Designing a nanobody against Elongin-A

The surface this nanobody covers on Elongin-A from Bryopsida lies near the start of the target sequence, which may represent just one domain. It combines a largely hydrophobic helical face with loops rich in polar and acidic side chains. Every structure and binding effect here comes from a model, so experiments might tell a different story.

Target sequence: MVVSLLEFCVRSAIDNLQYLSDVGETDIQLLKRILPHCNADQLNHIETSTKGRDLSPITDELWRKCYGRRFGEDAVEMVKERMSSRKCKFKWRQLYQAKVREQDEIQRKGVNRLRELYKEQNSRKFRSIRYSTPKC

Starting nanobody: QVQLQESGGGLVQAGGSLRLSCAASGNPSRILPIGWYRQAPGKEREFVAAILIGSFTLYADSVKGRFTISRDNAKNTVYLQMNSLKPEDTAVYYCASGDDEYWGQGTQVTVSS

Computed backbone of the complex, before any changes:
Amino acid sequence: MVVSLLEFCVRSAIDNLQYLSDVGETDIQLLKRILPHCNADQLNHIETSTKGRDLSPITDELWRKCYGRRFGEDAVEMVKERMSSRKCKFKWRQLYQAKVREQDEIQRKGVNRLRELYKEQNSRKFRSIRYSTPKC
Amino acid sequence: QVQLQESGGGLVQAGGSLRLSCAASGNPSRILPIGWYRQAPGKEREFVAAILIGSFTLYADSVKGRFTISRDNAKNTVYLQMNSLKPEDTAVYYCASGDDEYWGQGTQVTVSS
Repeated sequence: MVVSLLEFCVRSAIDNLQYLSDVGETDIQLLKRILPHCNADQLNHIETSTKGRDLSPITDELWRKCYGRRFGEDAVEMVKERMSSRKCKFKWRQLYQAKVREQDEIQRKGVNRLRELYKEQNSRKFRSIRYSTPKC
Repeated sequence: QVQLQESGGGLVQAGGSLRLSCAASGNPSRILPIGWYRQAPGKEREFVAAILIGSFTLYADSVKGRFTISRDNAKNTVYLQMNSLKPEDTAVYYCASGDDEYWGQGTQVTVSS
């Protein structure tokens, strides 16, 4: 075999990320090789499933990258500037999830408004989306 | 030096079951992949199964659904439960761990038709 069992297993874990859940006390250097390949849903599942271990020292930068891929690097820079000016720090997992909830609410309100227009009703005053920024 | 000790091999009728054990010594506190390979006479050693992170497991296609790998971290031991054995499963079974150039001595599994 050209590669070790460890390398084979790391490669196989990367190819099967959907099956990873509780990573327990797995060595941090091994996790650093595997977790960067996760999408946001997979990363969230692993962190939620892992009991008694804070993975954020490994995953916080990965969440920032997820944020940039989904919402754009300009959005990442805006968030960084906001945290600096308000002198607060949030984990990028929290920021990502809050942003997803915000966008889902905007989309839902748009669909509901379209349904009301389809019923030929114009009387409803529609409020803007609810305030949902992370606490600081 | 890491040492691996296989056990549980033997002679069994087709359709039968065996459970192999691989006890690792020398690094009981470290969680590393442990896997099973097998070698039939005149053939190259082939991958059978491995257990990596938590309960994440890998299987060769030829054994999926019939073999189950598990780990007892307290004993630093990995088990291979082999069910529905076929004559084609006849081989010497070796365990290997992590970054391992070492194979245990192997345990013979013979499945008679």

Residues are numbered sequentially along each chain, not by an antibody scheme, and all mutations are in the binder. At the outset, the binder's CDR1 lies against target Leu6, Cys9 and Glu25, and its CDR2 reaches from the helical face to target Val23 and Thr26. Framework residues Tyr37 and Phe47 of the binder cover target Leu5 and Phe8. Each design is made from the current lead and compared with it.

1. Suppose someone swaps I34T + L52I into the starting nanobody. Would that be an upgrade for binding? Yes, a predicted upgrade, and this design becomes the current lead. Binder position 34 only grazes target Leu5 before and after, while Ile52 in CDR2 packs against target Cys9 as leucine did. Nearby, binder Leu32 gains target Asp27 and binder Ile53 gains target Ile34, although binder Leu58 loses Cys9. The loops may be settling more comfortably, but neither mutation can claim the credit alone.

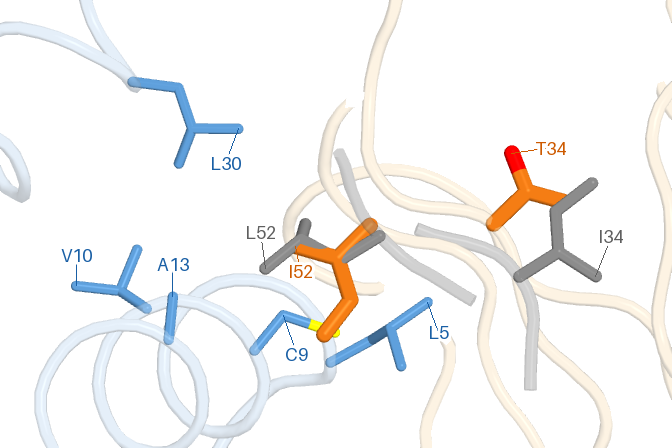
L52I and I34T near target Leu5, Cys9 and Ala13, with old side chains in gray, new ones in orange and target residues in blue. Dashes in these pictures mark polar contacts in a single prediction; the description keeps to bonds found in a majority of the models.

2. What does D99Y do to binding? It weakens predicted binding sharply. Asp99 in the binder's CDR3 rests against target Leu6, but with tyrosine there the model finds no reliable way to dock the nanobody. Since this mutation comes alone, a fair inference is that the site cannot accommodate a bulky, rigid ring.

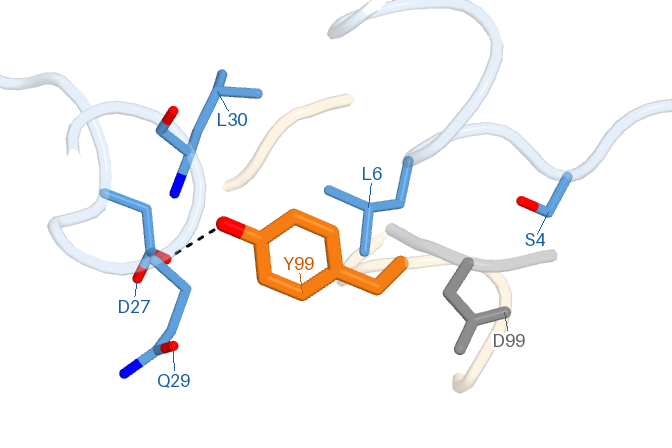
D99Y beside target Ser4, Leu6, Asp27, Gln29 and Leu30.

3. Does I52E sacrifice binding strength? Yes, a great deal of it, by prediction. Binder Ile52 covers target Cys9 on the helical face, and the glutamate version has no dependable placement. Burying a carboxylate against a nonpolar surface strips away its water and offers little in return, which probably explains the loss.

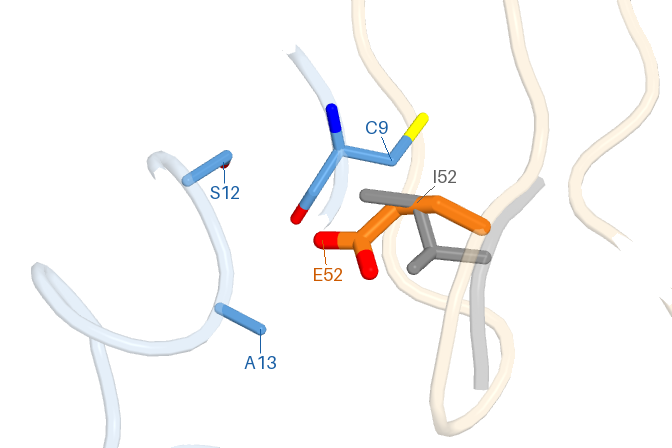
I52E with target Cys9, Ser12 and Ala13.

4. Would swapping in I53L + G98N + D100N be an upgrade? No, it is modelled as a severe downgrade. In the current lead, binder Ile53 packs among target Val23, Thr26 and Ile34. In CDR3, Gly98 makes a backbone-to-backbone hydrogen bond with target Leu6, while Asp100 lies against target Ser4 and Leu5 and bonds to the latter's backbone. With all these positions altered, no convincing complex emerges, and the blame cannot be divided.

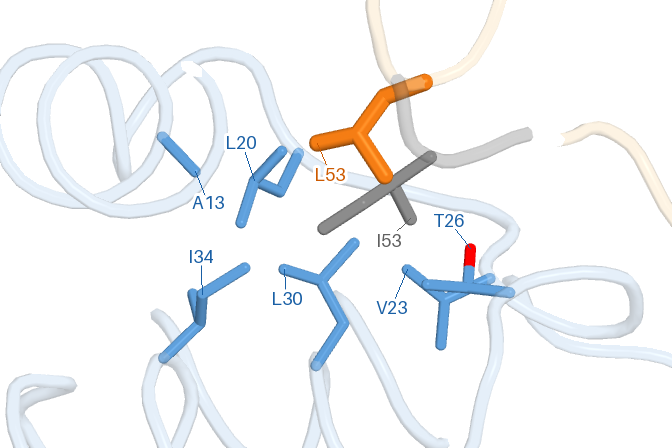
I53L among target Leu20, Val23, Thr26, Leu30 and Ile34.

5. What does I53P + F56H + S97T do to binding? It is expected to weaken it, and the nanobody's position becomes uncertain. Binder Ser97 hardly reaches target Leu5, so the CDR2 mutations are the likelier causes. Proline shortens the side chain that packs against target Val23 and Thr26 and constrains the loop. Histidine puts a smaller, more polar ring where binder Phe56 covers target Ala13, Asn16, Tyr19 and Leu20.

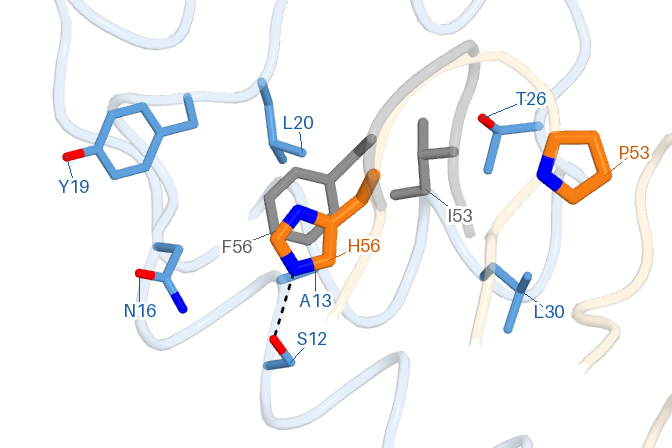
F56H and I53P near target Ala13, Asn16, Tyr19, Leu20 and Thr26.

6. Does P28T + F56Y sacrifice binding strength? No, predicted strength improves, and this is now the current lead. Binder position 28 has no lasting target contact either way. Tyr56 keeps the packing of phenylalanine and adds hydrogen bonds to target Ser12 and Asn16, so its hydroxyl seems to suit the polar edge of this patch. Binder Arg30 also meets target Asp27, and binder Ile53 trades target Val23 for Leu20 and Leu30. Tyrosine is the natural explanation, though P28T may contribute.

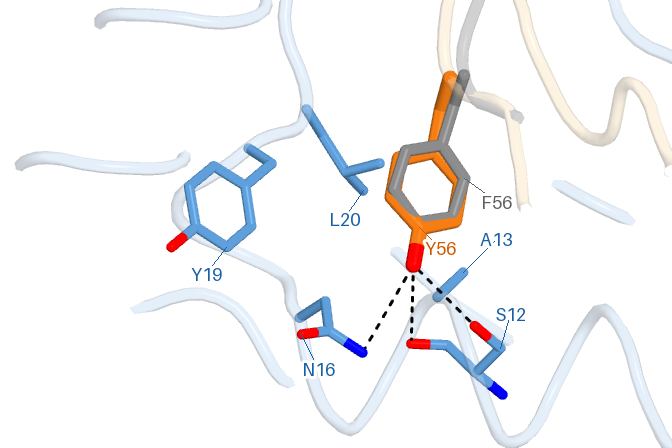
F56Y with target Ser12, Ala13, Asn16, Tyr19 and Leu20.

7. Suppose we introduce R30S + Y56F + T57G. Is that an upgrade? No, a computed downgrade. Binder Arg30 forms a salt bridge with target Asp27, which the short, neutral serine scarcely reaches. Phe56 still lies against target Asn16, Tyr19 and Leu20 but lacks the hydrogen bonds of tyrosine. Binder position 57 stays out of steady contact. Losing polar anchors in both CDR1 and CDR2 plausibly outweighs a new hydrogen bond from binder Asp99 to target Ser4.

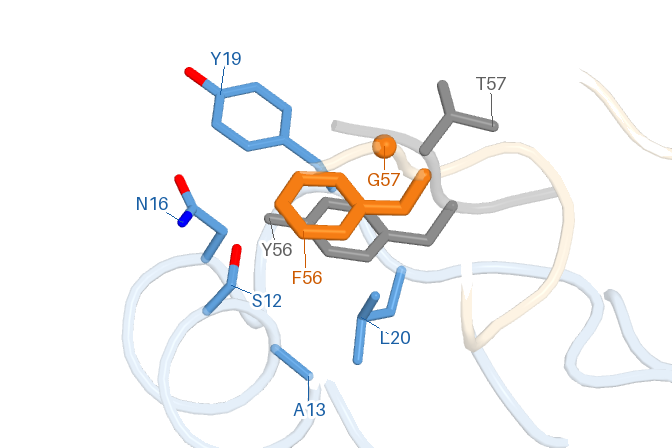
Y56F and T57G near target Ser12, Asn16, Tyr19 and Leu20.

8. What does S97R do to binding? It strengthens it in the model, and Arg97 is carried forward. Like serine, the arginine at the base of CDR3 merely brushes target Leu5, and the only new packing is between binder Ala96 and that same leucine. The mutation is responsible, since it comes alone, but the contacts do little to explain why.

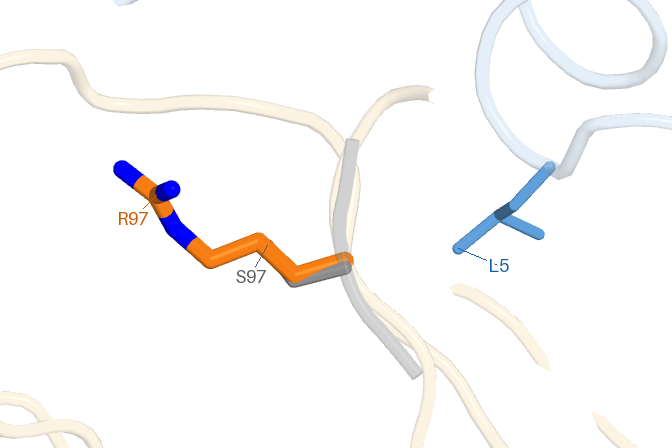
S97R beside target Leu5.

9. Does I53L + D99V sacrifice binding strength? Yes, the predicted sacrifice is heavy, with no trustworthy docking left. In the current lead, binder Ile53 nestles among target Leu20, Thr26, Leu30 and Ile34, and binder Asp99 touches target Leu6. Leucine matches isoleucine in size but branches farther from the backbone, which could matter in a snug site. Valine may share the blame.

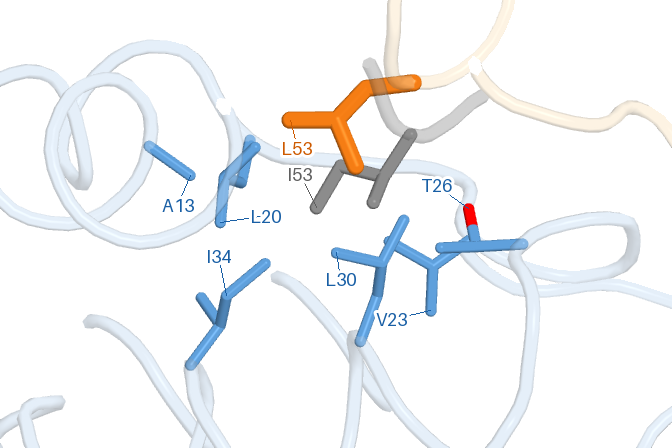
I53L surrounded by target Leu20, Val23, Thr26, Leu30 and Ile34.

10. Would I31K + Y102A be an upgrade for binding? No, the prediction is a downgrade. Ile31 in the binder's CDR1 packs against target Glu25 and Thr26, and its backbone bonds to that of target Asp27. Lysine keeps only the Glu25 contact and forms no salt bridge, despite its acidic neighbors. Close packing may matter more than charge here. Binder position 102 makes no steady contact, though an indirect effect is possible, as binder Ala96 also lets go of target Leu5.

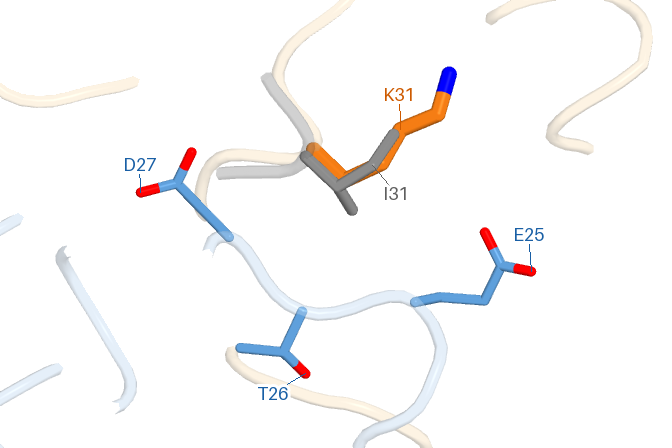
I31K against target Glu25, Thr26 and Asp27.

11. What does S55G + G98N do to binding? It greatly weakens modelled binding, leaving the arrangement of the complex unresolved. In the current lead, binder Ser55 only skims target Ser21 and Asp22, whereas binder Gly98 bonds backbone to backbone with target Leu6. Such a close approach may leave no room for a side chain. That would fit design 4 too, although G98N is accompanied by other mutations in both.

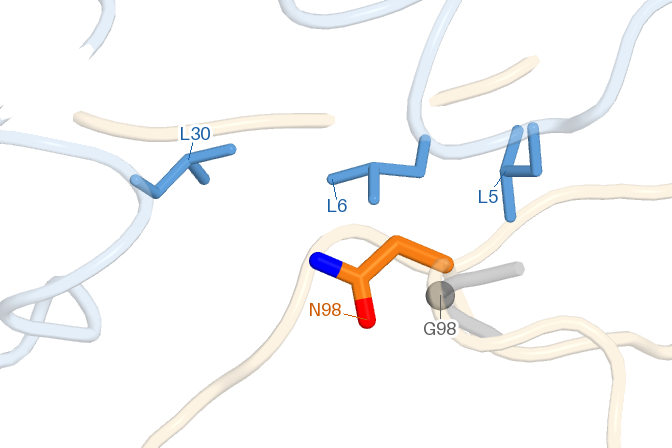
G98N near target Leu5, Leu6 and Leu30.

12. Does G54P + D99L + Y102R sacrifice binding strength? No, computed strength improves, and the current lead takes on all three mutations. Binder Gly54 gives up a backbone hydrogen bond to target Thr26, but proline packs against target Val23 and Gly24, and neighboring binder Ser55 now hydrogen bonds to target Ser21. Proline may be stiffening CDR2 in a useful shape. Binder Leu99 offers target Leu6 a nonpolar partner, more flexible than tyrosine, while binder position 102 remains without steady contact. The gain belongs to the combination.

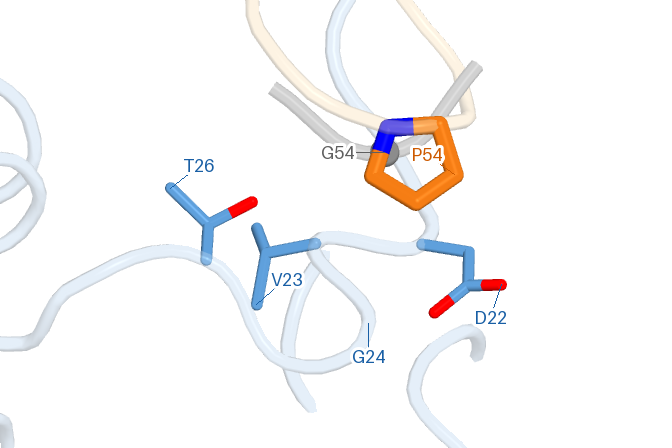
G54P beside target Asp22, Val23, Gly24 and Thr26.

13. Suppose someone tries I53L + P54G. Would binding be upgraded? No, a large downgrade is predicted. Binder Leu53 meets the same target residues as isoleucine, Leu20, Val23 and Thr26, but Gly54 loses the packing of proline and the nanobody shifts. Binder Arg30 slips off target Asp27, and binder Ile31 loses its backbone bond to that residue. Earlier leads tolerated Gly54, while every design with Leu53 has fared much worse, so suspicion falls on leucine without proof.

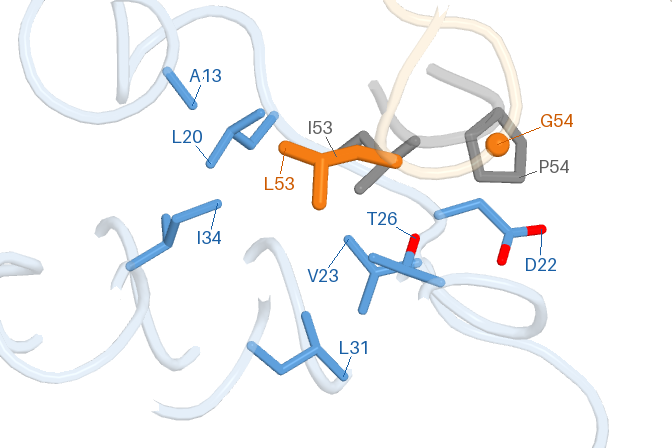
I53L and P54G near target Leu20, Asp22, Val23 and Thr26.

14. What does G35D + I52L do to binding? It is expected to weaken it drastically, and the model cannot settle on a complex. Binder Leu52 packed against target Cys9 in the starting nanobody, so aspartate is the stronger suspect. Binder Gly35 lies just within reach of target Leu5, and a charged side chain there may crowd a nonpolar spot.

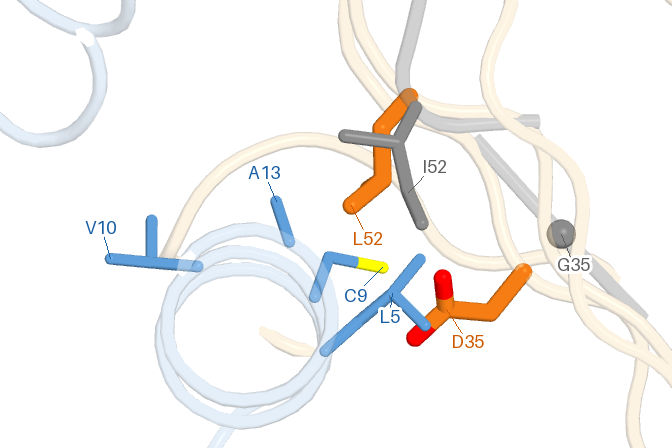
I52L and G35D, laid onto the earlier design's pose, with target Leu5, Cys9, Val10 and Ala13.

15. Does L32H + I52F sacrifice binding strength? Yes, predicted strength falls steeply. Binder His32 retains only a faint touch on target Asp27, where leucine packed. Binder Phe52 keeps target Cys9 and also reaches target Ile34, yet elsewhere binder Arg30 loses target Asp27, binder Ser55 loses a hydrogen bond to target Ser21, and binder Gly98 loses its bond to target Leu6. The larger ring may be wedging the surfaces apart, though histidine could also disturb CDR1.

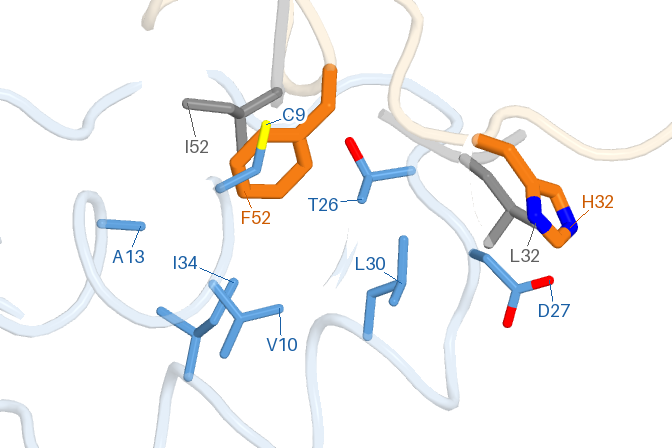
I52F and L32H near target Cys9, Ala13, Asp27, Leu30 and Ile34.

16. Would swapping in S55K + Y56F + L99V be an upgrade? No, a downgrade in the model. Binder Ser55 hydrogen bonds with target Ser21 and the backbone around Asp22, whereas the long lysine finds no stable contact. Binder Phe56 keeps its packing but loses the bonds to target Ser12 and Asn16. The shorter Val99 hardly reaches target Leu6, and the backbone bond from binder Gly98 disappears. Each mutation gives something up, so the cost is probably shared.

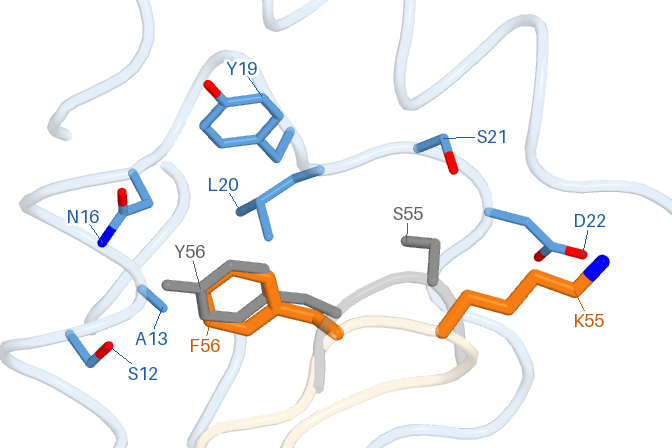
Y56F and S55K with target Ser12, Asn16, Tyr19, Ser21 and Asp22.

17. What does R30S + S55G do to binding? It weakens predicted binding severely, and no credible docking remains. Serine cannot replace the salt bridge from binder Arg30 to target Asp27, and glycine lacks the hydroxyl that binder Ser55 offers to the target loop at Ser21 and Asp22. Removing both probably loosens CDR1 and CDR2 together.

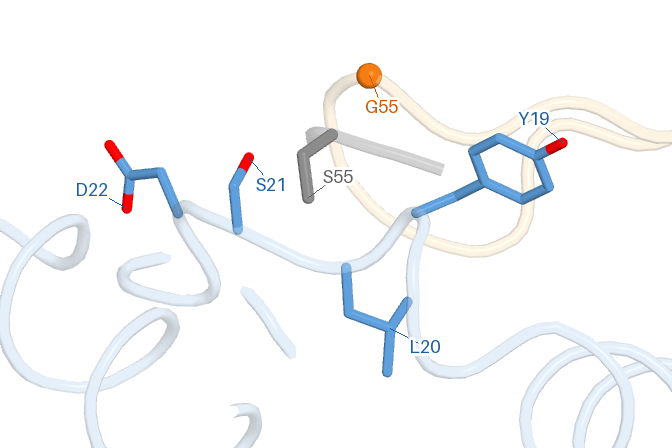
S55G beside target Tyr19, Leu20, Ser21 and Asp22.

The best overall is design 12, which carries P28T + I34T + L52I + G54P + F56Y + S97R + D99L + Y102R. It is predicted to bind far better than the starting nanobody, with a confidently modelled interface.

Final nanobody: QVQLQESGGGLVQAGGSLRLSCAASGNTSRILPTGWYRQAPGKEREFVAAIIIPSYTLYADSVKGRFTISRDNAKNTVYLQMNSLKPEDTAVYYCARGLDERWGQGTQVTVSS

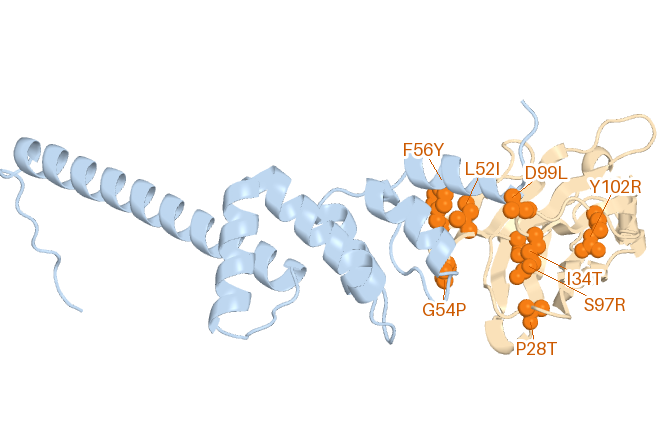
The whole final complex, with the target in pale blue, the binder in pale orange and side chains that differ from the start as orange spheres.

So what does this target want from a binder? The predictions favor closely fitted nonpolar side chains across the helical face: binder Tyr37 on target Leu5, Phe47 and Leu58 on target Phe8, Pro33 and Ile52 on target Cys9, and Leu99 on target Leu6. Beside them, binder Ile53 and Pro54 fit against the target loop around Val23, while binder Ile31 and Leu32 lie along target Glu25 to Asp27.

Around that packing, the predictions favor well-placed polar groups: binder Tyr56 for target Ser12 and Asn16, a small hydroxyl at binder position 55 for target Ser21, and binder Arg30 for target Asp27. They also favor glycine at binder positions 35 and 98, and arginine at 97 for reasons that remain unclear.

The clearest things to avoid in the binder are glutamate at 52 and tyrosine at 99, each computed to be very costly on its own. Leucine or proline at 53, phenylalanine at 52 and lysine at 31 or 55 also look unfavorable, though they appear only alongside other mutations.